The target was a bacterial acyl-CoA thioesterase.

Target sequence: MFHSARTGEATTVERQRGVTLRFLAEPGDVNFGGKVHGGAVMKWIDQAGYTCAAGWTGTYCVTVYVGGIHFLAPIRVGELVEVRALVIRTGRTSLDIAVDVYAGDPKGTERRRTGHCVIVFVSLDADLRPAPVPPWGPRDEMDRALAAYAERLGELRTQMDREMNEKLGALQR

Starting minibinder sequence: SWPEVEDDFVYFKSQDDKNVIGEIVSRYYDPDYGFYKLFLDAIDEDGDEFLLVLIFTDPNTAVLVEKDKDGNIYVKTLFRN

Co-folded model of the target and the binder:
């Protein structure tokens, strides 16, 4: 939820930790089986993730890793799609965005979770140099769980890199 | 193709198969994520200058970000063969 009490002024605002994109699934989004194809879902996830990351940092953000991808349920033409992106971890110049996709009948109120992804972004200034990411910290138990989840995904990525280096006889330096 | 790093220089071929030489102006290791970043001032064989950053996410994967003289940004993921 975003409530700004400022009147016609755009100098500073509370940083938006989350973004939700909302739209109807269109015929152009389906595959031969009549369901929204995974490529369309990934495009939605990328757009929501970037919007969330850039809105948090105020800088250009580049996607450098996509992890935690889950396709949980099909989406049909005409359903209302909600793509909910949320900052779940920040480092000095990088951040993790969790993106969850919901879908349901636009005439109803229930939405089912249809997809999930975590995206890692690097923040860059106009000269492509490291730009700081405003720190985010957990405020409740759910936030702590999300932050721990993001940290675990990062650890698993690093562990996989180490194992590949050992098998290939190369060291990452 | 995979960039060749030698001393303070990076050598690679562009999408149009042009030779590019980048001078490393700074290096940054992100211990929170394990990313190694090279920041480059680059010039291609036609003499066009641009800014680059190479973000190594693991020993075999890098994200190349290029900003040309007009301010356009191009992103490309590179995989080591």
């Amino acid at each position: 939820m975003f409530h700004s009490a400022r009147t016609g002024e755009a100098t500073t605002v509370e940083r938006q930790r989350g973004v939700t994109l909302r739209f109807l699934a269109e015929p152009g989004d389906v595959n031969f089986g009549g369901k929204v194809h995974g490529g369309a879902v990934m495009k939605w996830i990328d757009q929501a993730g970037y919007t969330c990351a850039a809105g948090w940092t105020g800088t250009y953000c580049v996607t450098v890793y996509v992890g935690g991808i889950h396709f949980l349920a099909p989406i049909r033409v005409g359903e209302l799609v909600e793509v909910r992106a949320l900052v779940i971890r920040t480092g000095r110049t990088s951040l993790d965005i969790a993106v969850d996709v919901y879908a349901g009948d636009p005439k109803g109120t229930e939405r089912r979770r249809t997809g999930h992804c975590v995206i890692v972004f690097v923040s860059l200034d106009a000269d492509l140099r490291p730009a700081p990411v405003p720190p985010w910290g957990p405020r409740d138990e759910m936030d702590r769980a999300l932050a721990a989840y993001a940290e675990r995904l990062g650890e698993l990525r690093t562990q996989m890199d180490r194992e590949m280096n050992e098998k290939l006889g190369a060291l990452q330096r | 193709s995979w960039p060749e790093v030698e001393d303070d220089f990076v050598y690679f071929k562009s999408q149009d198969d042009k030779n590019v030489i980048g001078e490393i102006v700074s290096r940054y290791y992100d211990p929170d994520y394990g990313f190694y970043k090279l920041f480059l001032d680059a010039i291609d064989e036609d003499g066009d200058e641009f800014l680059l950053v190479l973000i190594f996410t693991d020993p075999n994967t890098a994200v190349l970000v290029e900003k040309d003289k007009d301010g356009n940004i191009y992103v490309k993921t590179l995989f080591r063969n």

All structures and effects described here were computed from predicted models of the binding interface, and none was measured.

The F39W/P59T/N60W mutant showed far poorer predicted binding than the starting design, which remained the parent sequence. Binder F39 had rested against the target loop residues L128, R129 and P130, while P59 and N60, in a binder loop, had no consistent partner. The mutant could not be placed reliably on the target. A larger ring at 39 may have crowded that loop, but the mutations were not separated.

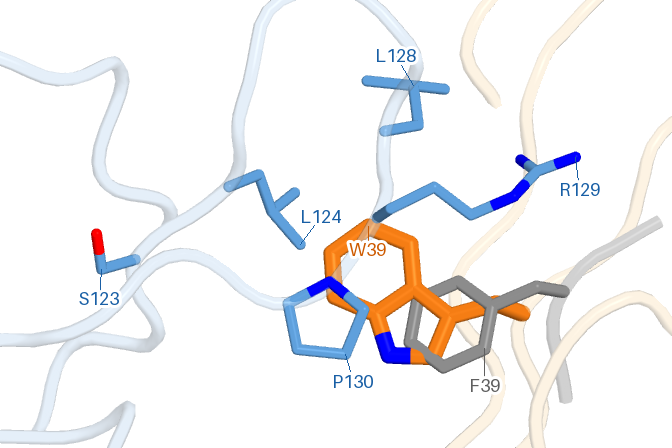
F39W overlaid on the parent pose, with the old side chain in gray, the new one in orange and target L124, L128, R129 and P130 in blue. Here and below, any dashes link polar atoms that lie close in one sampled model; the text goes by what most predictions agree on, which may be fewer bonds.

The computed verdict on Y33Q/G34E/V75I was greatly reduced binding. From a binder loop, Y33 had packed against target R89, S94, L95, D96 and V120 and hydrogen-bonded to D96. Binder V75 had touched target V62, and G34 had made no regular contact. No dependable pose emerged, so loss of the aromatic ring was only one plausible cause.

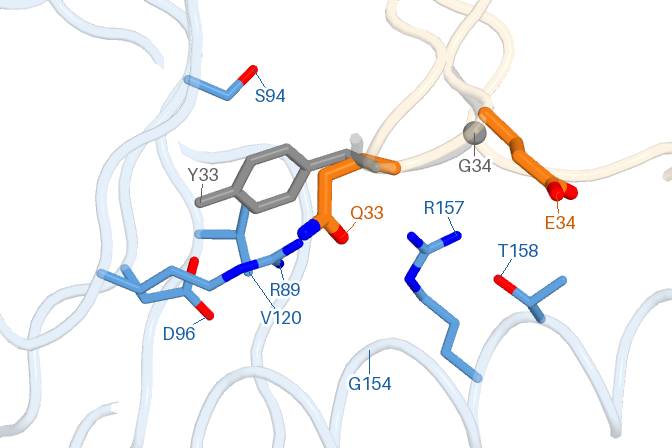
Y33Q and G34E overlaid on the parent pose near target R89, S94, D96, V120 and R157.

With I55V, modelled affinity was lowered sharply relative to the parent sequence. I55, on binder strand 5, had met target V64 and V122, and the mutant had no well-defined binding mode. Valine is just one carbon smaller, which suggested that this hydrophobic patch needed the full reach of isoleucine.

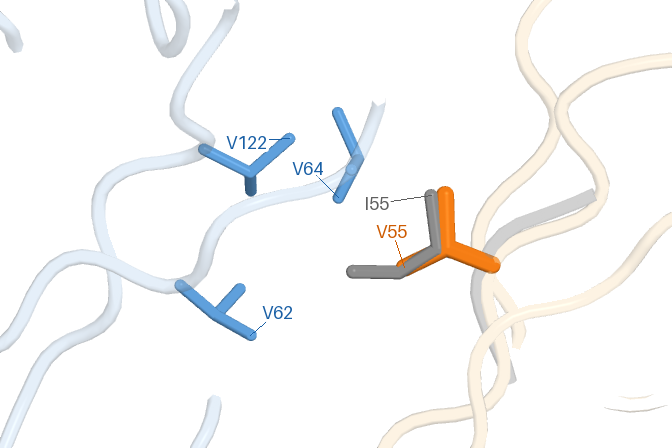
I55V overlaid on the parent pose near target V62, V64 and V122.

Per the model, Y33H/V53F probably lowered affinity by a wide margin. Histidine put a smaller, more polar ring at the tyrosine site, while phenylalanine added bulk where binder V53 had touched target L128. Either could have spoiled the fit, and the predicted complex was too uncertain to tell.

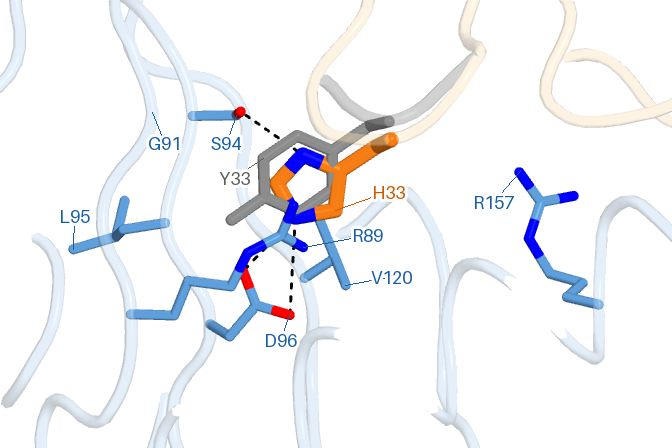
Y33H with target R89, S94, L95, D96 and V120.

The Y33E mutant was predicted to bind much less strongly. It found no convincing position on the target. Glutamate removed the binder's aromatic ring and would have brought a negative charge near target D96, so lost packing and repulsion were both likely contributors.

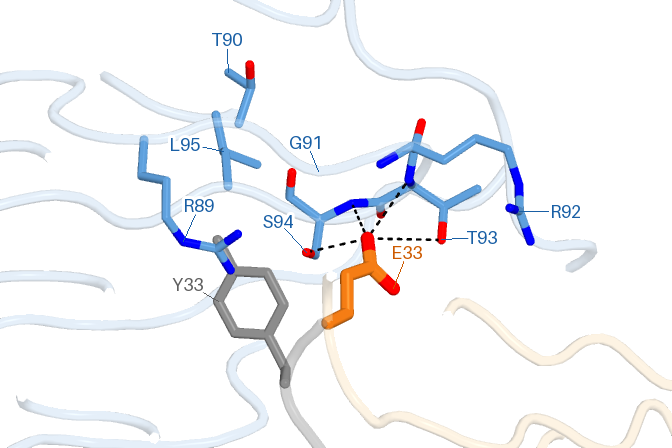
Y33E with the target stretch from R89 to L95.

The Y33W/F35M/L52M mutant showed much poorer computed binding. F35, on binder strand 4, had covered target V64, V120, V122 and R157, whereas binder L52 had only grazed target L128. The new contacts could not be assigned. Since all the replacements were hydrophobic, shape probably mattered as well as nonpolar character.

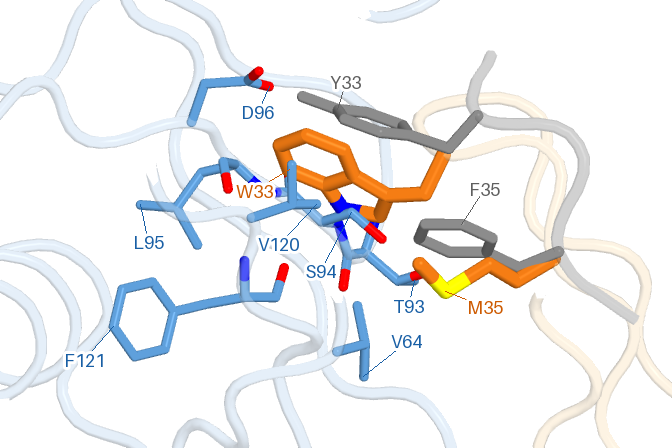
Y33W and F35M overlaid on the parent pose near target V64, S94, D96 and V120.

For D32K/F35D/F39M, the predicted verdict was severely reduced binding. Binder D32 had bonded to target R89 through its backbone, and lysine would have put a like charge near that arginine. Aspartate at binder position 35 would have faced the target's valines, and methionine replaced the ring beside target L128. Without a trustworthy pose, none could be singled out.

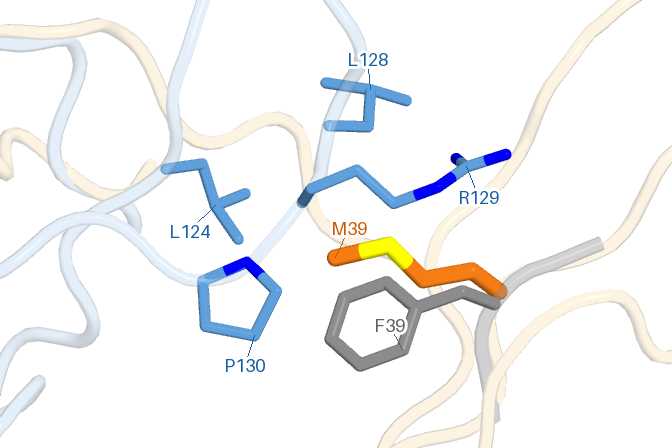
F39M overlaid on the parent pose near target L124, L128, R129 and P130.

With V25L/S26T, predicted affinity fell far below that of the parent sequence. Both residues, on binder strand 3, had only brushed target R129, yet the mutant had no reliable placement. These light contacts did not explain the loss.

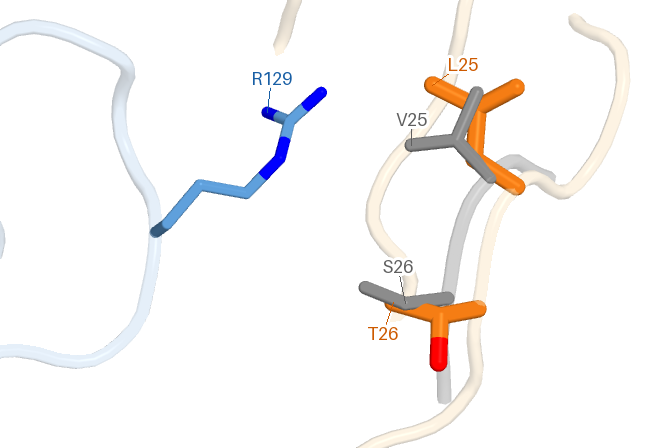
V25L and S26T overlaid on the parent pose near target R129.

According to the model, D41V/K67T probably cut affinity substantially. Binder D41 had formed a salt bridge with target R129, and binder K67 had lain along target L128 and hydrogen-bonded to the backbone of A126. The mutant's pose was uncertain, but valine cannot form the bridge and threonine was probably too short to stand in for lysine. The starting design was still the parent sequence.

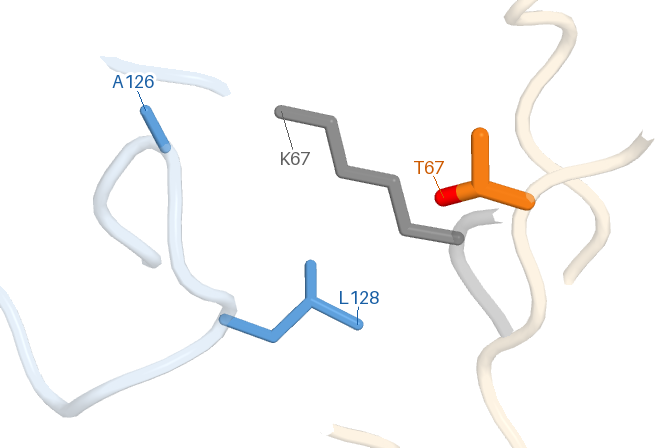
K67T overlaid on the parent pose near target A126 and L128.

The F39T/T57V mutant was predicted to bind far more strongly. Binder T39 kept the packing against target L128 and R129, gave up P130 and added a hydrogen bond to the L128 backbone. Nearby, binder K37 gained contact with target P130 and a hydrogen bond to S94. Binder V57 still touched target V64, now with a wholly nonpolar side chain, although its backbone bond to target R157 disappeared. A small hydroxyl-bearing residue beside the loop and a nonpolar one against valine both made chemical sense, and their shares were not resolved. This mutant became the parent sequence.

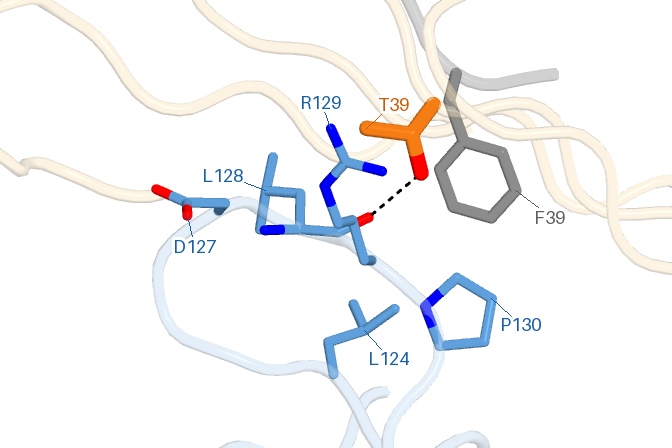
F39T with target L124, D127, L128, R129 and P130.

The Y33F mutant showed far poorer modelled binding than the new parent sequence. The ring stayed against the same target residues and also touched G91, but the hydrogen bond to target D96 was gone. So were the contacts that target R157 had made with the binder's backbone at 33 and with binder F35. Because only a hydroxyl had been removed, that group appeared important for anchoring the loop.

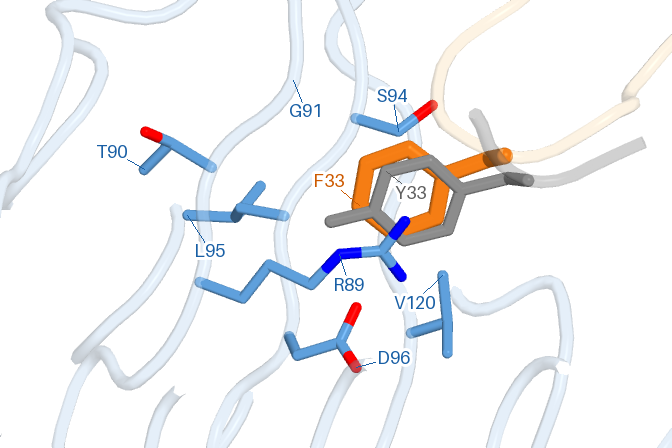
Y33F with target R89, G91, S94, L95, D96 and V120.

The computed verdict on L51H was reduced binding. L51, on binder strand 5, had packed against target D127, whereas histidine only skimmed target L128. Binder T39 also lost its hydrogen bond to the L128 backbone. Leucine may have helped seat this target loop against the binder's sheet, and it was retained.

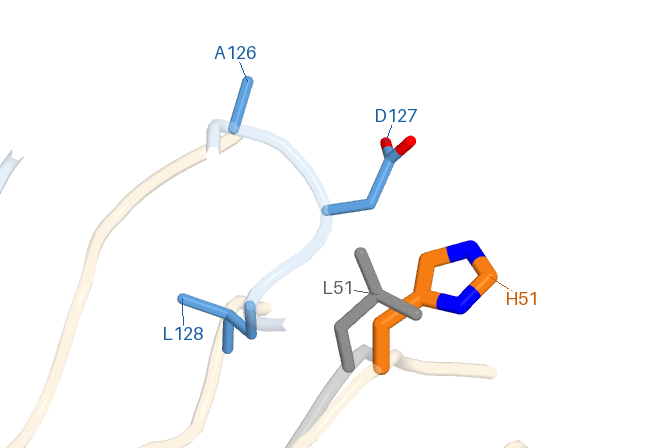
L51H with target A126, D127 and L128.

With L52A, predicted affinity was raised relative to the parent sequence. Both the old and new side chains made only glancing contact with target L128, and binder V65 lost its packing against target L124, so the contacts did not account for the gain. L52A was carried forward alongside F39T/T57V.

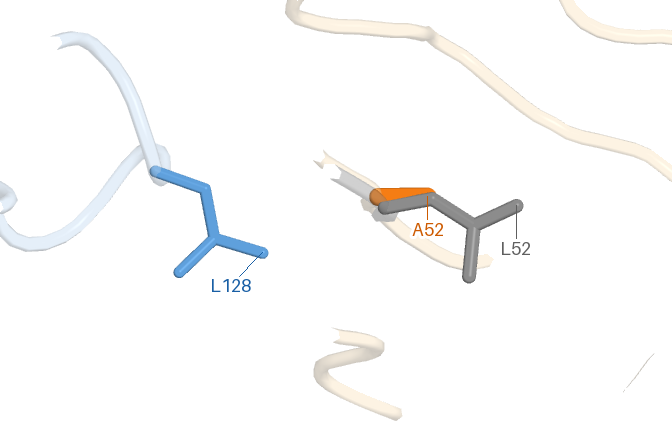
L52A with target L128.

Per the model, V65I probably lowered affinity greatly. Isoleucine, on binder strand 6, touched target V62 and L128 just as valine had. Elsewhere, however, binder S26, L51 and V53 lost their packing against target R129, L128 and L124, respectively. The extra carbon may have propped the surfaces apart at an already snug spot, and V65 stayed in the parent sequence.

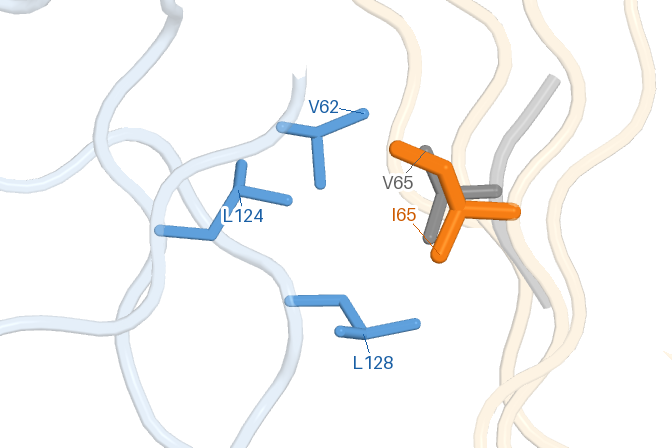
V65I with target V62, L124 and L128.

The Y28D/K37S/D58S mutant was expected from its model to bind more strongly. Binder Y28 had rested on target T93 and P130; aspartate kept the P130 contact and formed a salt bridge with target R92. The neighboring binder residues Y29 and D30 also gained hydrogen bonds with that arginine. Binder S37 still touched target P130 but lacked lysine's bonds to T93 and S94 and its packing against V122. At binder position 58, serine replaced a negative charge close to target D161 with a hydrogen bond to it. Better charge matching plausibly outweighed the lost lysine contacts, though no mutation was tested alone. All three entered the parent sequence.

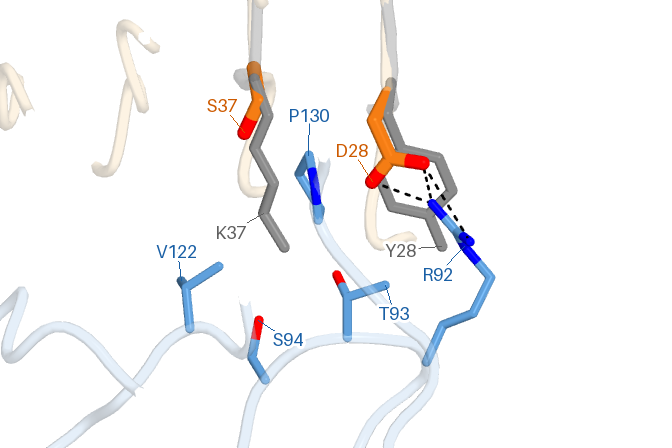
Y28D and K37S with target R92, T93, S94, V122 and P130.

The N60W/N81Q mutant showed essentially unchanged predicted binding. In the parent sequence, binder N60 had come to hydrogen-bond with D161 and pack against D161 and N165 on a target helix. Tryptophan gave up the hydrogen bonding and extended the packing to target R162, perhaps an even trade. Binder residue 81 scarcely reached target N165 in either form. Neither mutation was kept.

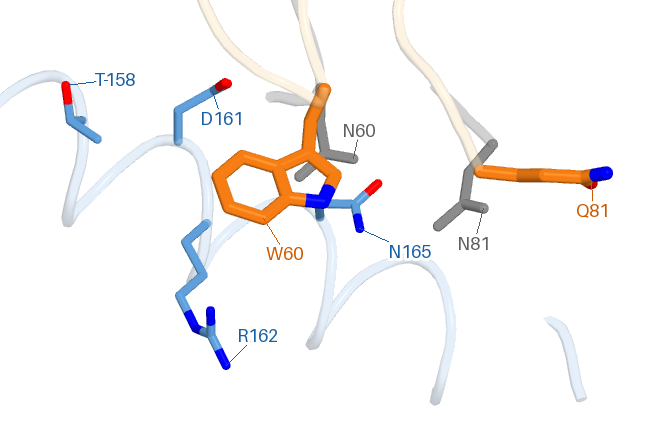
N60W and N81Q with target T158, D161, R162 and N165.

The best design overall carried Y28D/K37S/F39T/L52A/T57V/D58S. It had a confidently modelled interface and was predicted to bind far better than the starting design.

Final sequence: SWPEVEDDFVYFKSQDDKNVIGEIVSRDYDPDYGFYSLTLDAIDEDGDEFLAVLIFVSPNTAVLVEKDKDGNIYVKTLFRN

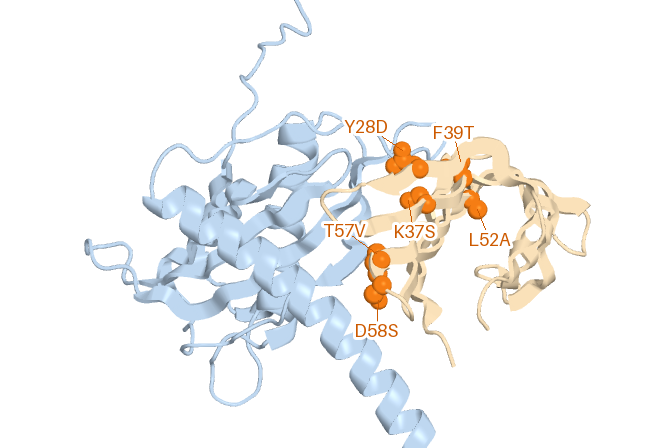
The final complex, with the target in pale blue, the binder in pale orange and the side chains that differ from the start as orange spheres.

For this target, the predictions favored a closely fitted hydrophobic sheet with a tyrosine anchor beside it. Binder Y33 supplied both a ring for the site around target R89, L95 and V120 and a hydroxyl for D96, and every mutant that replaced it fared far worse. Binder F35, I55, V57, V63, V65 and V75 covered the target's valine patch of V62, V64, V120 and V122, while binder L51, V53 and K67 held the target loop around L128.

Around that core, the favored designs matched the target's polar groups, although these mutations were only assessed in combinations. They had a small hydrogen-bonding residue at binder position 39 for the backbone of target L128, an acid at 28 for target R92, and a neutral hydroxyl at 58 for target D161. Alanine was preferred to leucine at binder position 52 for reasons that stayed unclear, and positions 60 and 81 tolerated a joint substitution. The predictions argued against removing the binder's Y33 hydroxyl, shortening I55, enlarging V65 or putting histidine at 51 and, less directly, against placing an acid opposite the target's valine patch or beside its D161.